Reading Mutations in a Minibinder Against a Head-Tail Adaptor Protein

The surface this binder covers on its target, a bacterial head-tail adaptor protein, is made of beta strands and neighbouring loops, with aromatic rings and valines lying among charged side chains. The binder, an 89-residue miniprotein, meets it mostly with strands of its own. All structures and binding effects here are model predictions, and experiments might show something different.

Target sequence: MAGHVPSGMMRLVMTAQNPVATVDAFGQAQESWLSFANIPVHIETANTEEGIGDGGVEVRTDWRILAAFHPSVTTRSRLLLVDNGVTRTFFIRGCWDRDQKRRRLEINAVEVTV

Starting binder sequence: SPELERLAKIIERKAEKRLGKDFDVKAKVKDGKIDLNVRAKKPSIRVAQVEAKIYEKDGKRYINIVVVYRDEDDEDDEYDFIKVTINLN

Each variant is made from the parent sequence, meaning the best design so far, and compared with it. Mutations are always in the binder, and target residues are marked as such.

What happens when E51M replaces a glutamate on the binder's third strand with methionine?

Result: Predicted affinity is higher, and E51M enters the parent sequence. Glutamate rests against target V114 alone, whereas methionine reaches both target V112 and V114. A flexible, nonpolar side chain probably suits these valines better than a charged one.

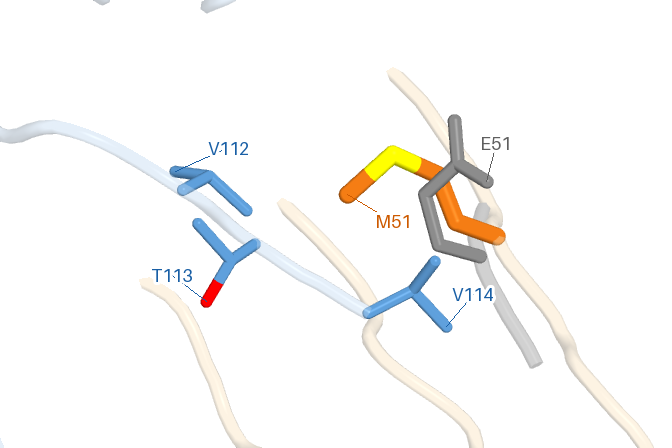
E51M, with the old side chain in gray, the new one in orange, and target V112, T113 and V114 in blue. Throughout, dashed lines are the polar contacts of just the one model drawn; only those that persist from model to model count as bonds in the text.

How does A48S, which adds a hydroxyl on the same strand, affect the design?

Result: The variant comes out behind in the prediction. Serine keeps alanine's backbone hydrogen bond to target W33 and adds a hydrogen bond to target E31, while binder R46 gains a salt bridge to that glutamate. These gains do not explain the decline.

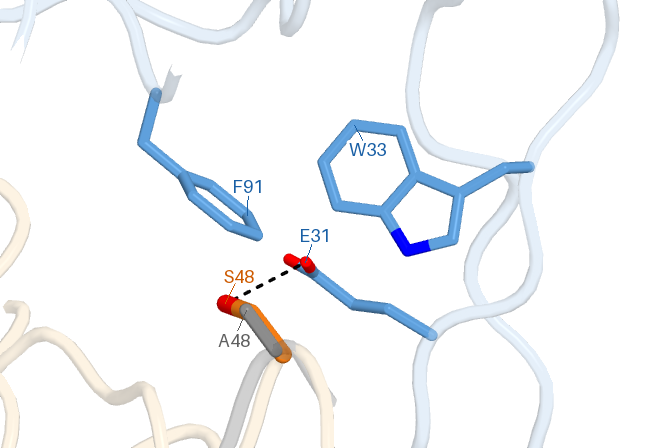
A48S beside target E31, W33 and F91.

What follows from combining K53R on the third strand, E78Q in a loop and D80F on the fifth strand?

Result: This variant is predicted to bind much more weakly. Arginine stays against target V114 and adds a hydrogen bond to its backbone. However, two salt bridges disappear, from binder E78 to target R93 and from binder D80 to target R60, and neither replacement finds a lasting partner. Those losses may matter, though the three mutations cannot be judged separately.

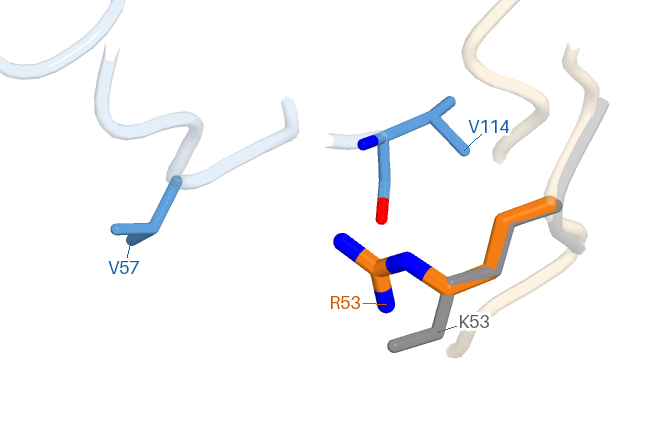
K53R near target V57 and V114, with the old binder laid onto the new pose.

Suppose three strands change at once, through A48R, V66W and F81L. Which way does the prediction move?

Result: Predicted affinity is lower. Arginine forms a salt bridge with target E31 but sits near the positive target R76, and the backbone bond to target W33 is gone. Tryptophan trades target V112 for E58, while leucine gives up phenylalanine's contacts with target R60 and V110. The whole binder shifts, perhaps to accommodate the two larger side chains.

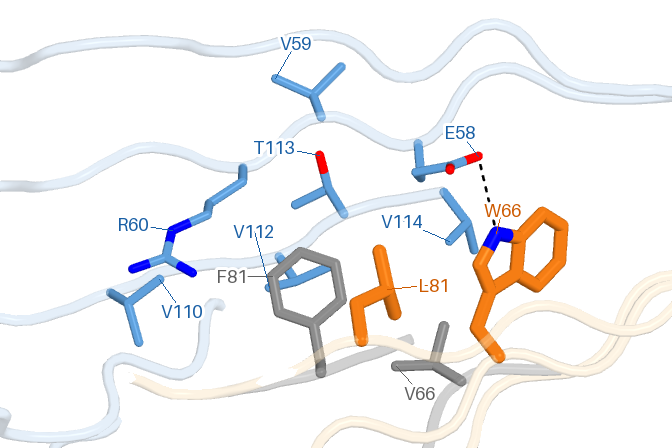
F81L and V66W among target E58, R60, V110, V112 and V114.

What about R39K on the second strand, together with the loop mutations E78D and Y79S?

Result: The combination is computed to be strongly unfavorable. The binder can no longer be placed reliably, so its new contacts are unknown. In the parent sequence, R39 only grazes target Q28, E78 pairs with target R93, and Y79 lies against target R76 and F91. Removing that aromatic ring is a plausible cause, but it is not tested alone.

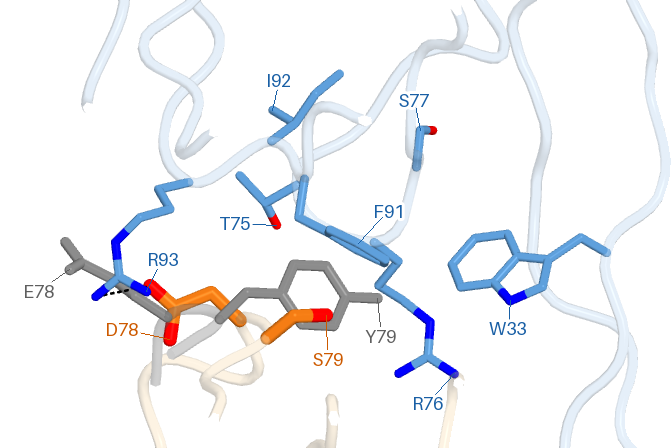
Y79S and E78D with target W33, R76, F91 and R93.

How does the loop respond to E78T, which swaps a negative side chain for a short neutral one?

Result: Predicted affinity is essentially unchanged, and the parent sequence keeps E78. Threonine still touches target R93, with a hydrogen bond in place of the salt bridge. A negative charge therefore seems dispensable here.

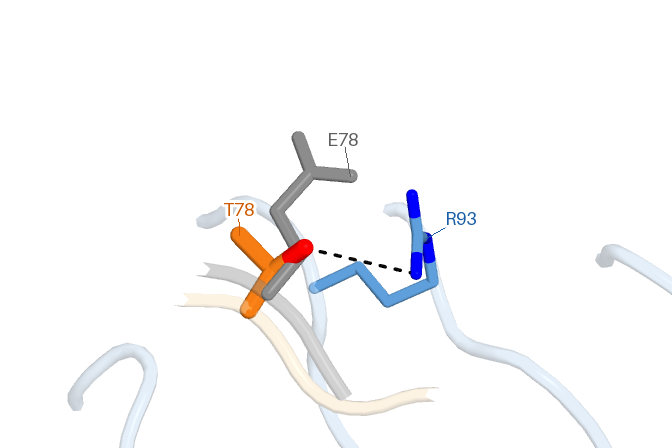
E78T next to target R93.

On the fifth strand, what does exchanging one ring for another with F81H do?

Result: The variant is predicted to bind more weakly. Phenylalanine spans target R60, V110 and V112, but the smaller, more polar histidine retains only the arginine. Binder D80 also loses its salt bridge to target R60. The valines appear to favor a nonpolar partner.

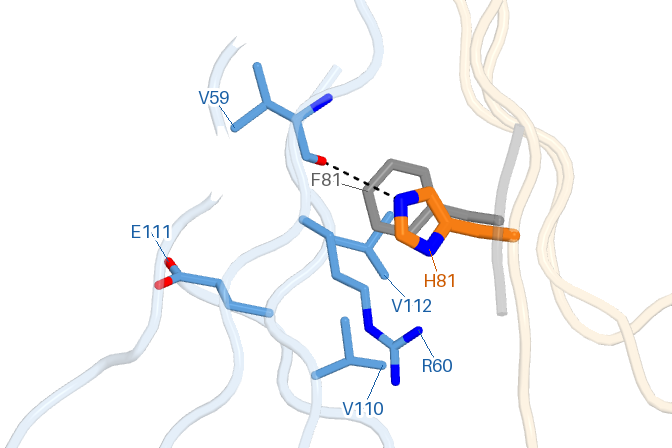
F81H facing target R60, V110 and V112.

And if Y79W enlarges the aromatic ring in the loop?

Result: It comes out far behind in the prediction. Tryptophan keeps contact with target R76 and F91 and adds target W33, but its side-chain hydrogen bond moves from the backbone of target R76 to that of T75. Binder F81 also slips off target V110. The bulkier ring may disturb the local fit, although these modest changes hardly account for so large a drop.

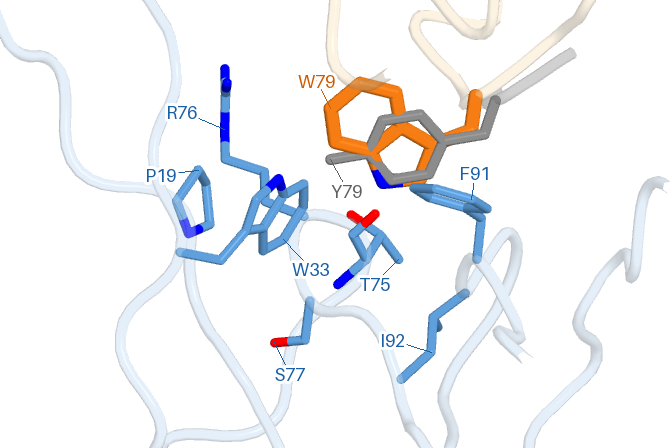
Y79W surrounded by target W33, T75, R76 and F91.

Back on the third strand, how does glutamine compare with methionine in M51Q?

Result: The mutation is computed to be unfavorable. Like the original glutamate, glutamine touches target V114 and misses V112, and binder Q49 loses its hydrogen bond to target R78. Since glutamine is neutral, methionine's advantage probably comes from its nonpolar character and not simply from removing a charge.

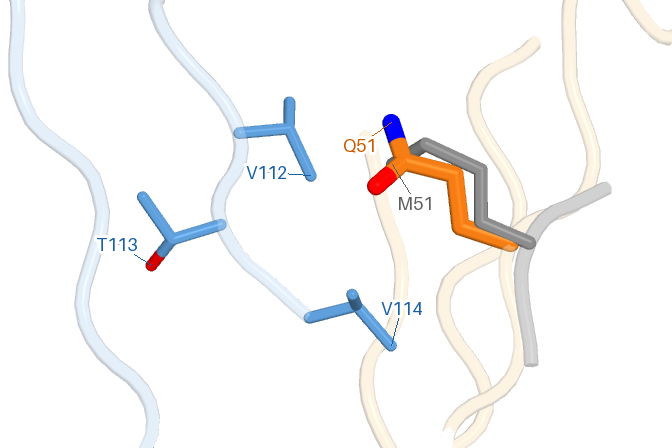
M51Q alongside target V112, T113 and V114.

Where does M51Y lead when joined by N37H on the second strand and R70Q on the fourth?

Result: Predicted affinity is much lower. Tyrosine covers the same two target valines as methionine, and histidine brushes target D24 and Q30, where asparagine had no stable contact. Glutamine preserves the hydrogen bond to the backbone of target T75 and removes a positive charge near target R76, though binder R46 now approaches that arginine. The contacts offer no clear explanation.

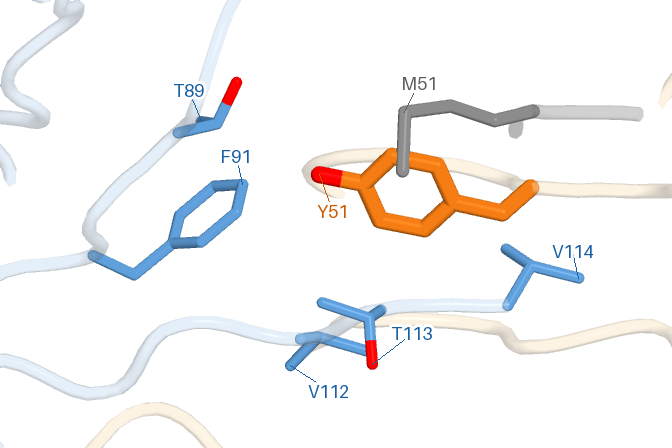
M51Y near target T89, F91, V112 and V114.

What is the effect of N64I, which puts a branched nonpolar residue on the fourth strand?

Result: This variant falls behind in the prediction. Asparagine sits against target V114, while isoleucine only skims it. Binder Q49 loses its bond to target R78, and binder F81 loses target V110. Near these valines, shape apparently matters as well as hydrophobicity.

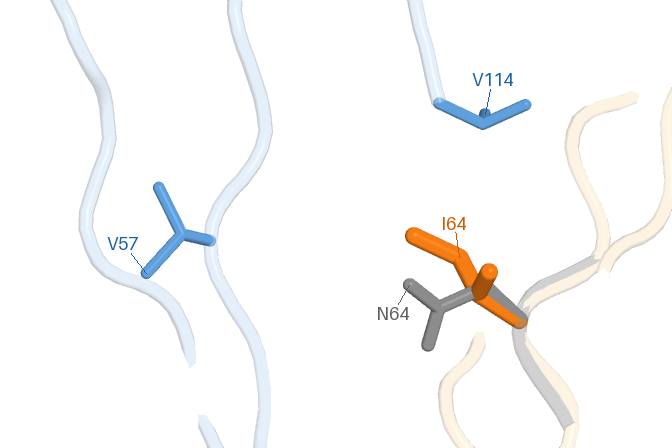
N64I with target V57 and V114, the old binder superimposed on the new pose.

How does the third strand take a proline, in A48P?

Result: Binding is predicted to be far weaker. The backbone bond to target W33 survives, and proline adds packing against target E31 and W33. Elsewhere, binder Q49 leaves target F91, binder V68 leaves target V112, and binder R70 loses its bond to target T75. Proline's constrained backbone may distort the sheet that presents these residues.

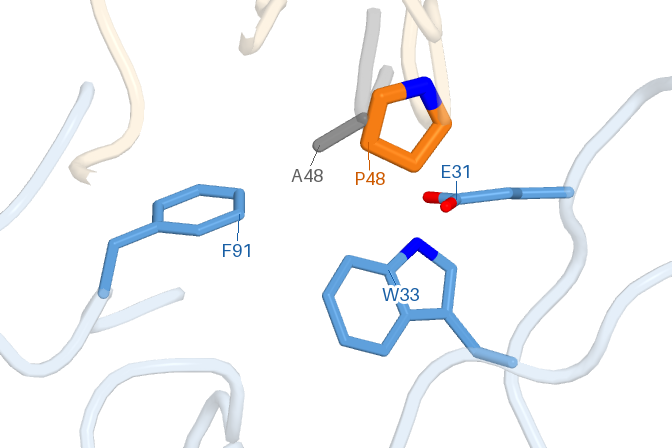
A48P with target E31, W33 and F91.

Farther along that strand, what comes of replacing lysine with tryptophan in K53W?

Result: The change is computed to be highly unfavorable. Lysine lies against target V114, but with tryptophan no dependable arrangement of the complex emerges. A broad, rigid ring may fit poorly here, though there are no new contacts to confirm it.

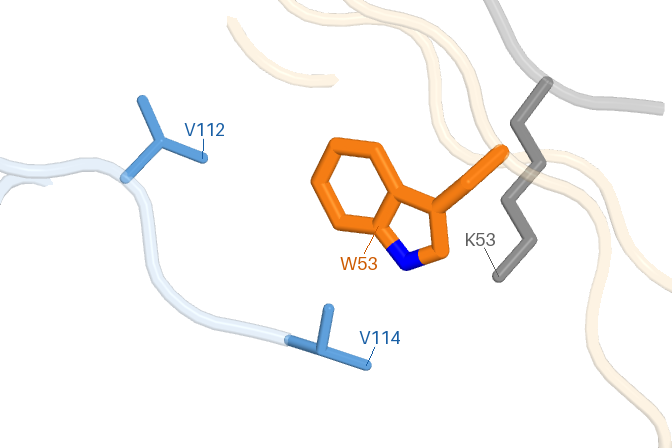
K53W with target V112 and V114.

What does proline do at position 47 of the third strand, in V47P?

Result: The variant lands well behind the parent sequence in the prediction. Valine scarcely reaches target E31, whereas proline makes a backbone-to-backbone hydrogen bond with it. Meanwhile, binder Y79 loses its backbone bond to target R93, and binder D80 its salt bridge to target R60. Closer contact on one side may come at the other side's expense.

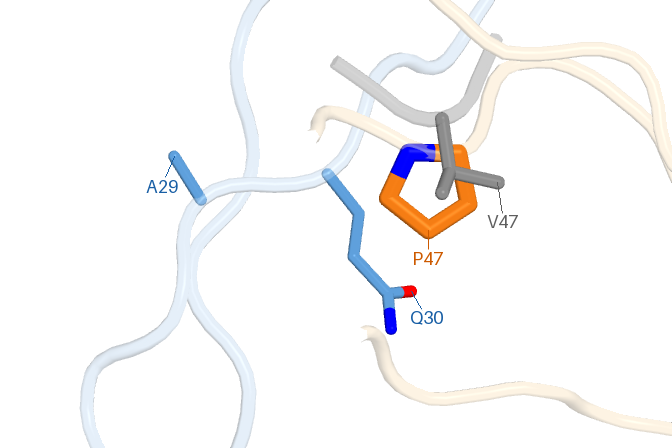
V47P beside target A29 and Q30.

How do V47L and A48S on the third strand fare with the charge reversal E78K in the loop?

Result: The variant is predicted to bind more tightly, and all three mutations join the parent sequence. Leucine rests on target Q28, and its backbone bonds to those of target A29 and E31, as paired beta strands do. Binder A40 and I45 gain backbone bonds to target Q28. Serine again bonds to target E31, and lysine touches target R93 without the former salt bridge.

The strand pairing plausibly helps, but no single mutation can take the credit. A48S was computed to be unfavorable alone, so it may either act differently here or be outweighed by its companions.

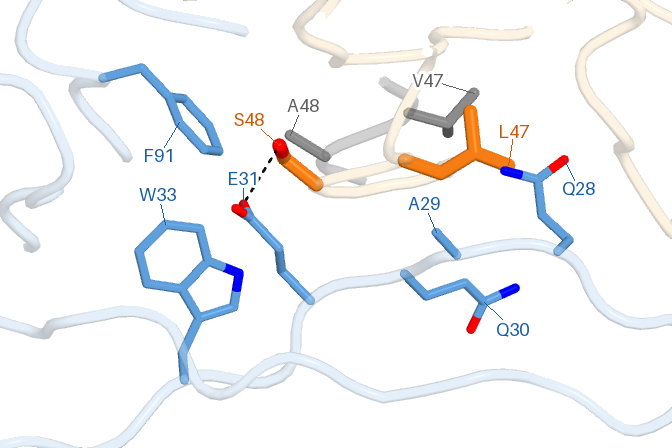
A48S and V47L along target Q28, A29, Q30, E31 and W33.

From this parent sequence, what happens with I45V, L47M and K53P, all on the third strand?

Result: Predicted affinity is sharply lower. Valine keeps the backbone bond to target Q28, methionine keeps the pairing with target A29 and E31, and proline still touches target V114. The contacts thus leave the loss unexplained. Proline lacks a backbone amide hydrogen and may weaken the binder's own sheet, but its effect is not isolated.

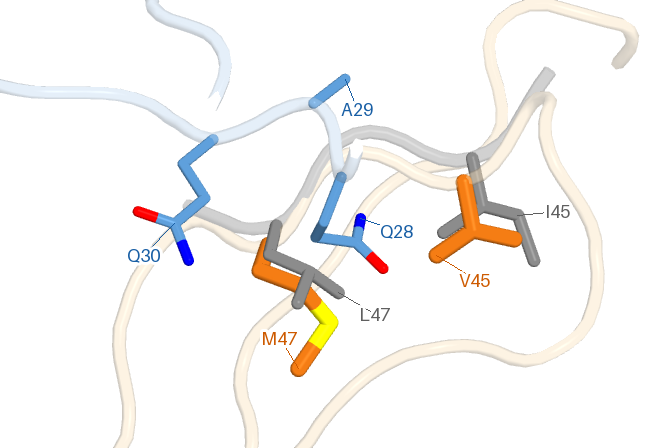
L47M and I45V by target Q28, A29 and Q30.

What changes when Q49M makes another third-strand position nonpolar?

Result: The two designs come out about level in the prediction, so Q49 stays. Methionine gives up the hydrogen bond to target R78, keeps target F91 and adds target T89. Nearby contacts also rearrange, and the new packing may roughly repay what is lost.

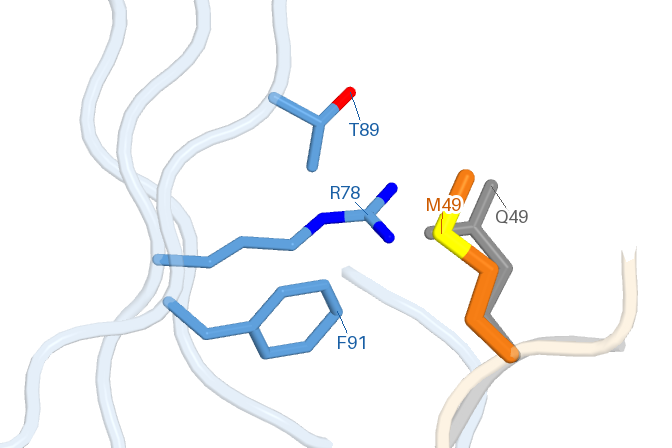
Q49M among target R78, T89 and F91.

How does D77N, which turns a loop aspartate into its neutral amide, compare?

Result: The mutation is computed to be favorable and is carried into the parent sequence. Aspartate makes a salt bridge and a backbone hydrogen bond with target R76, while asparagine merely rests against it. The contacts do not explain the gain, a reminder that a salt bridge need not be a net benefit.

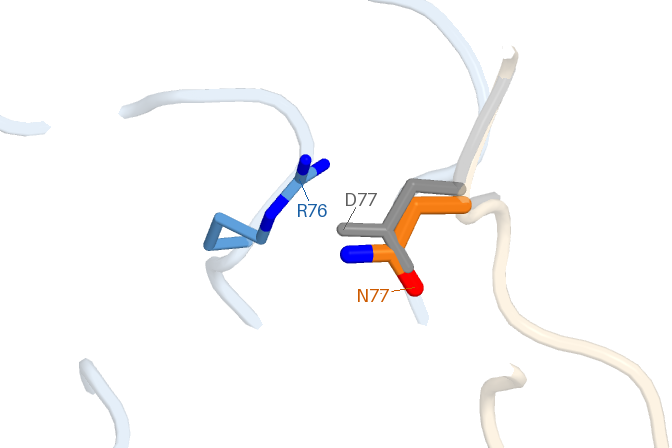
D77N next to target R76.

What is the outcome of R18K in the first helix, A52L on the third strand and R70E on the fourth?

Result: The variant is predicted to bind far more weakly. Lysine meets target D54, and leucine, like alanine, hardly reaches target V114. Glutamate might seem a natural partner for target R76, yet it makes only glancing contact, and binder R70's salt bridge to target E31 and hydrogen bond to target T75 are gone. Those links may outweigh the repulsion between the arginines, though the other mutations could contribute.

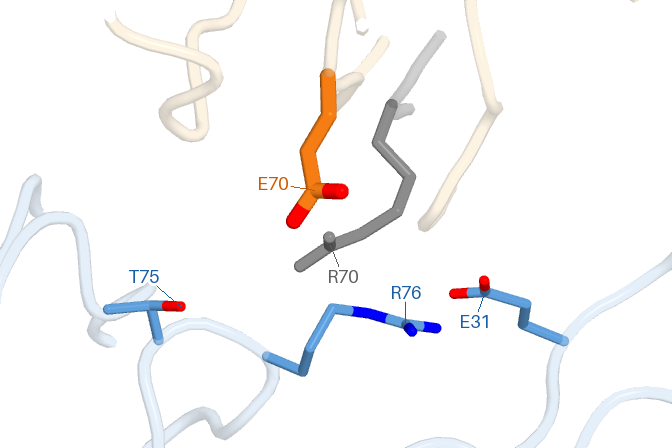
R70E near target E31, T75 and R76.

The best design overall carries V47L, A48S, E51M, D77N and E78K. It comes out far ahead of the starting binder in the prediction, with a confidently modelled interface.

Final binder sequence: SPELERLAKIIERKAEKRLGKDFDVKAKVKDGKIDLNVRAKKPSIRLSQVMAKIYEKDGKRYINIVVVYRDEDDEDNKYDFIKVTINLN

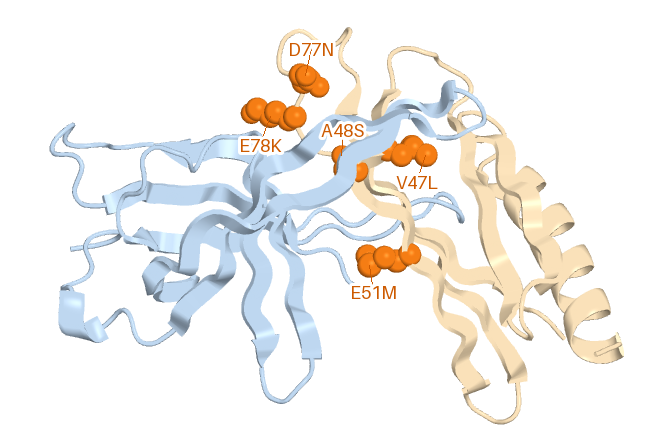
The whole final complex, with the target in pale blue, the binder in pale orange, and side chains that differ from the start as orange spheres.

What, then, does this target want from a binder? The predictions favor nonpolar cover for target V110, V112 and V114, supplied by methionine at binder position 51 and phenylalanine at 81. They favor tyrosine at binder position 79, against target W33, R76 and F91, and backbone pairing with target A29 and E31, seen when binder L47, S48 and K78 arrive together.

Among the binder's polar positions, the favored design retains R70 and D80 opposite target E31 and R60, and K53 and N64 beside target V114. Neutral asparagine is preferred to aspartate at binder position 77, position 78 need not be acidic, and position 49 accepts glutamine or methionine. The predictions argue against proline in the binder's third strand, tryptophan at 53 or 79, isoleucine at 64, and polar replacements at 51 or 81.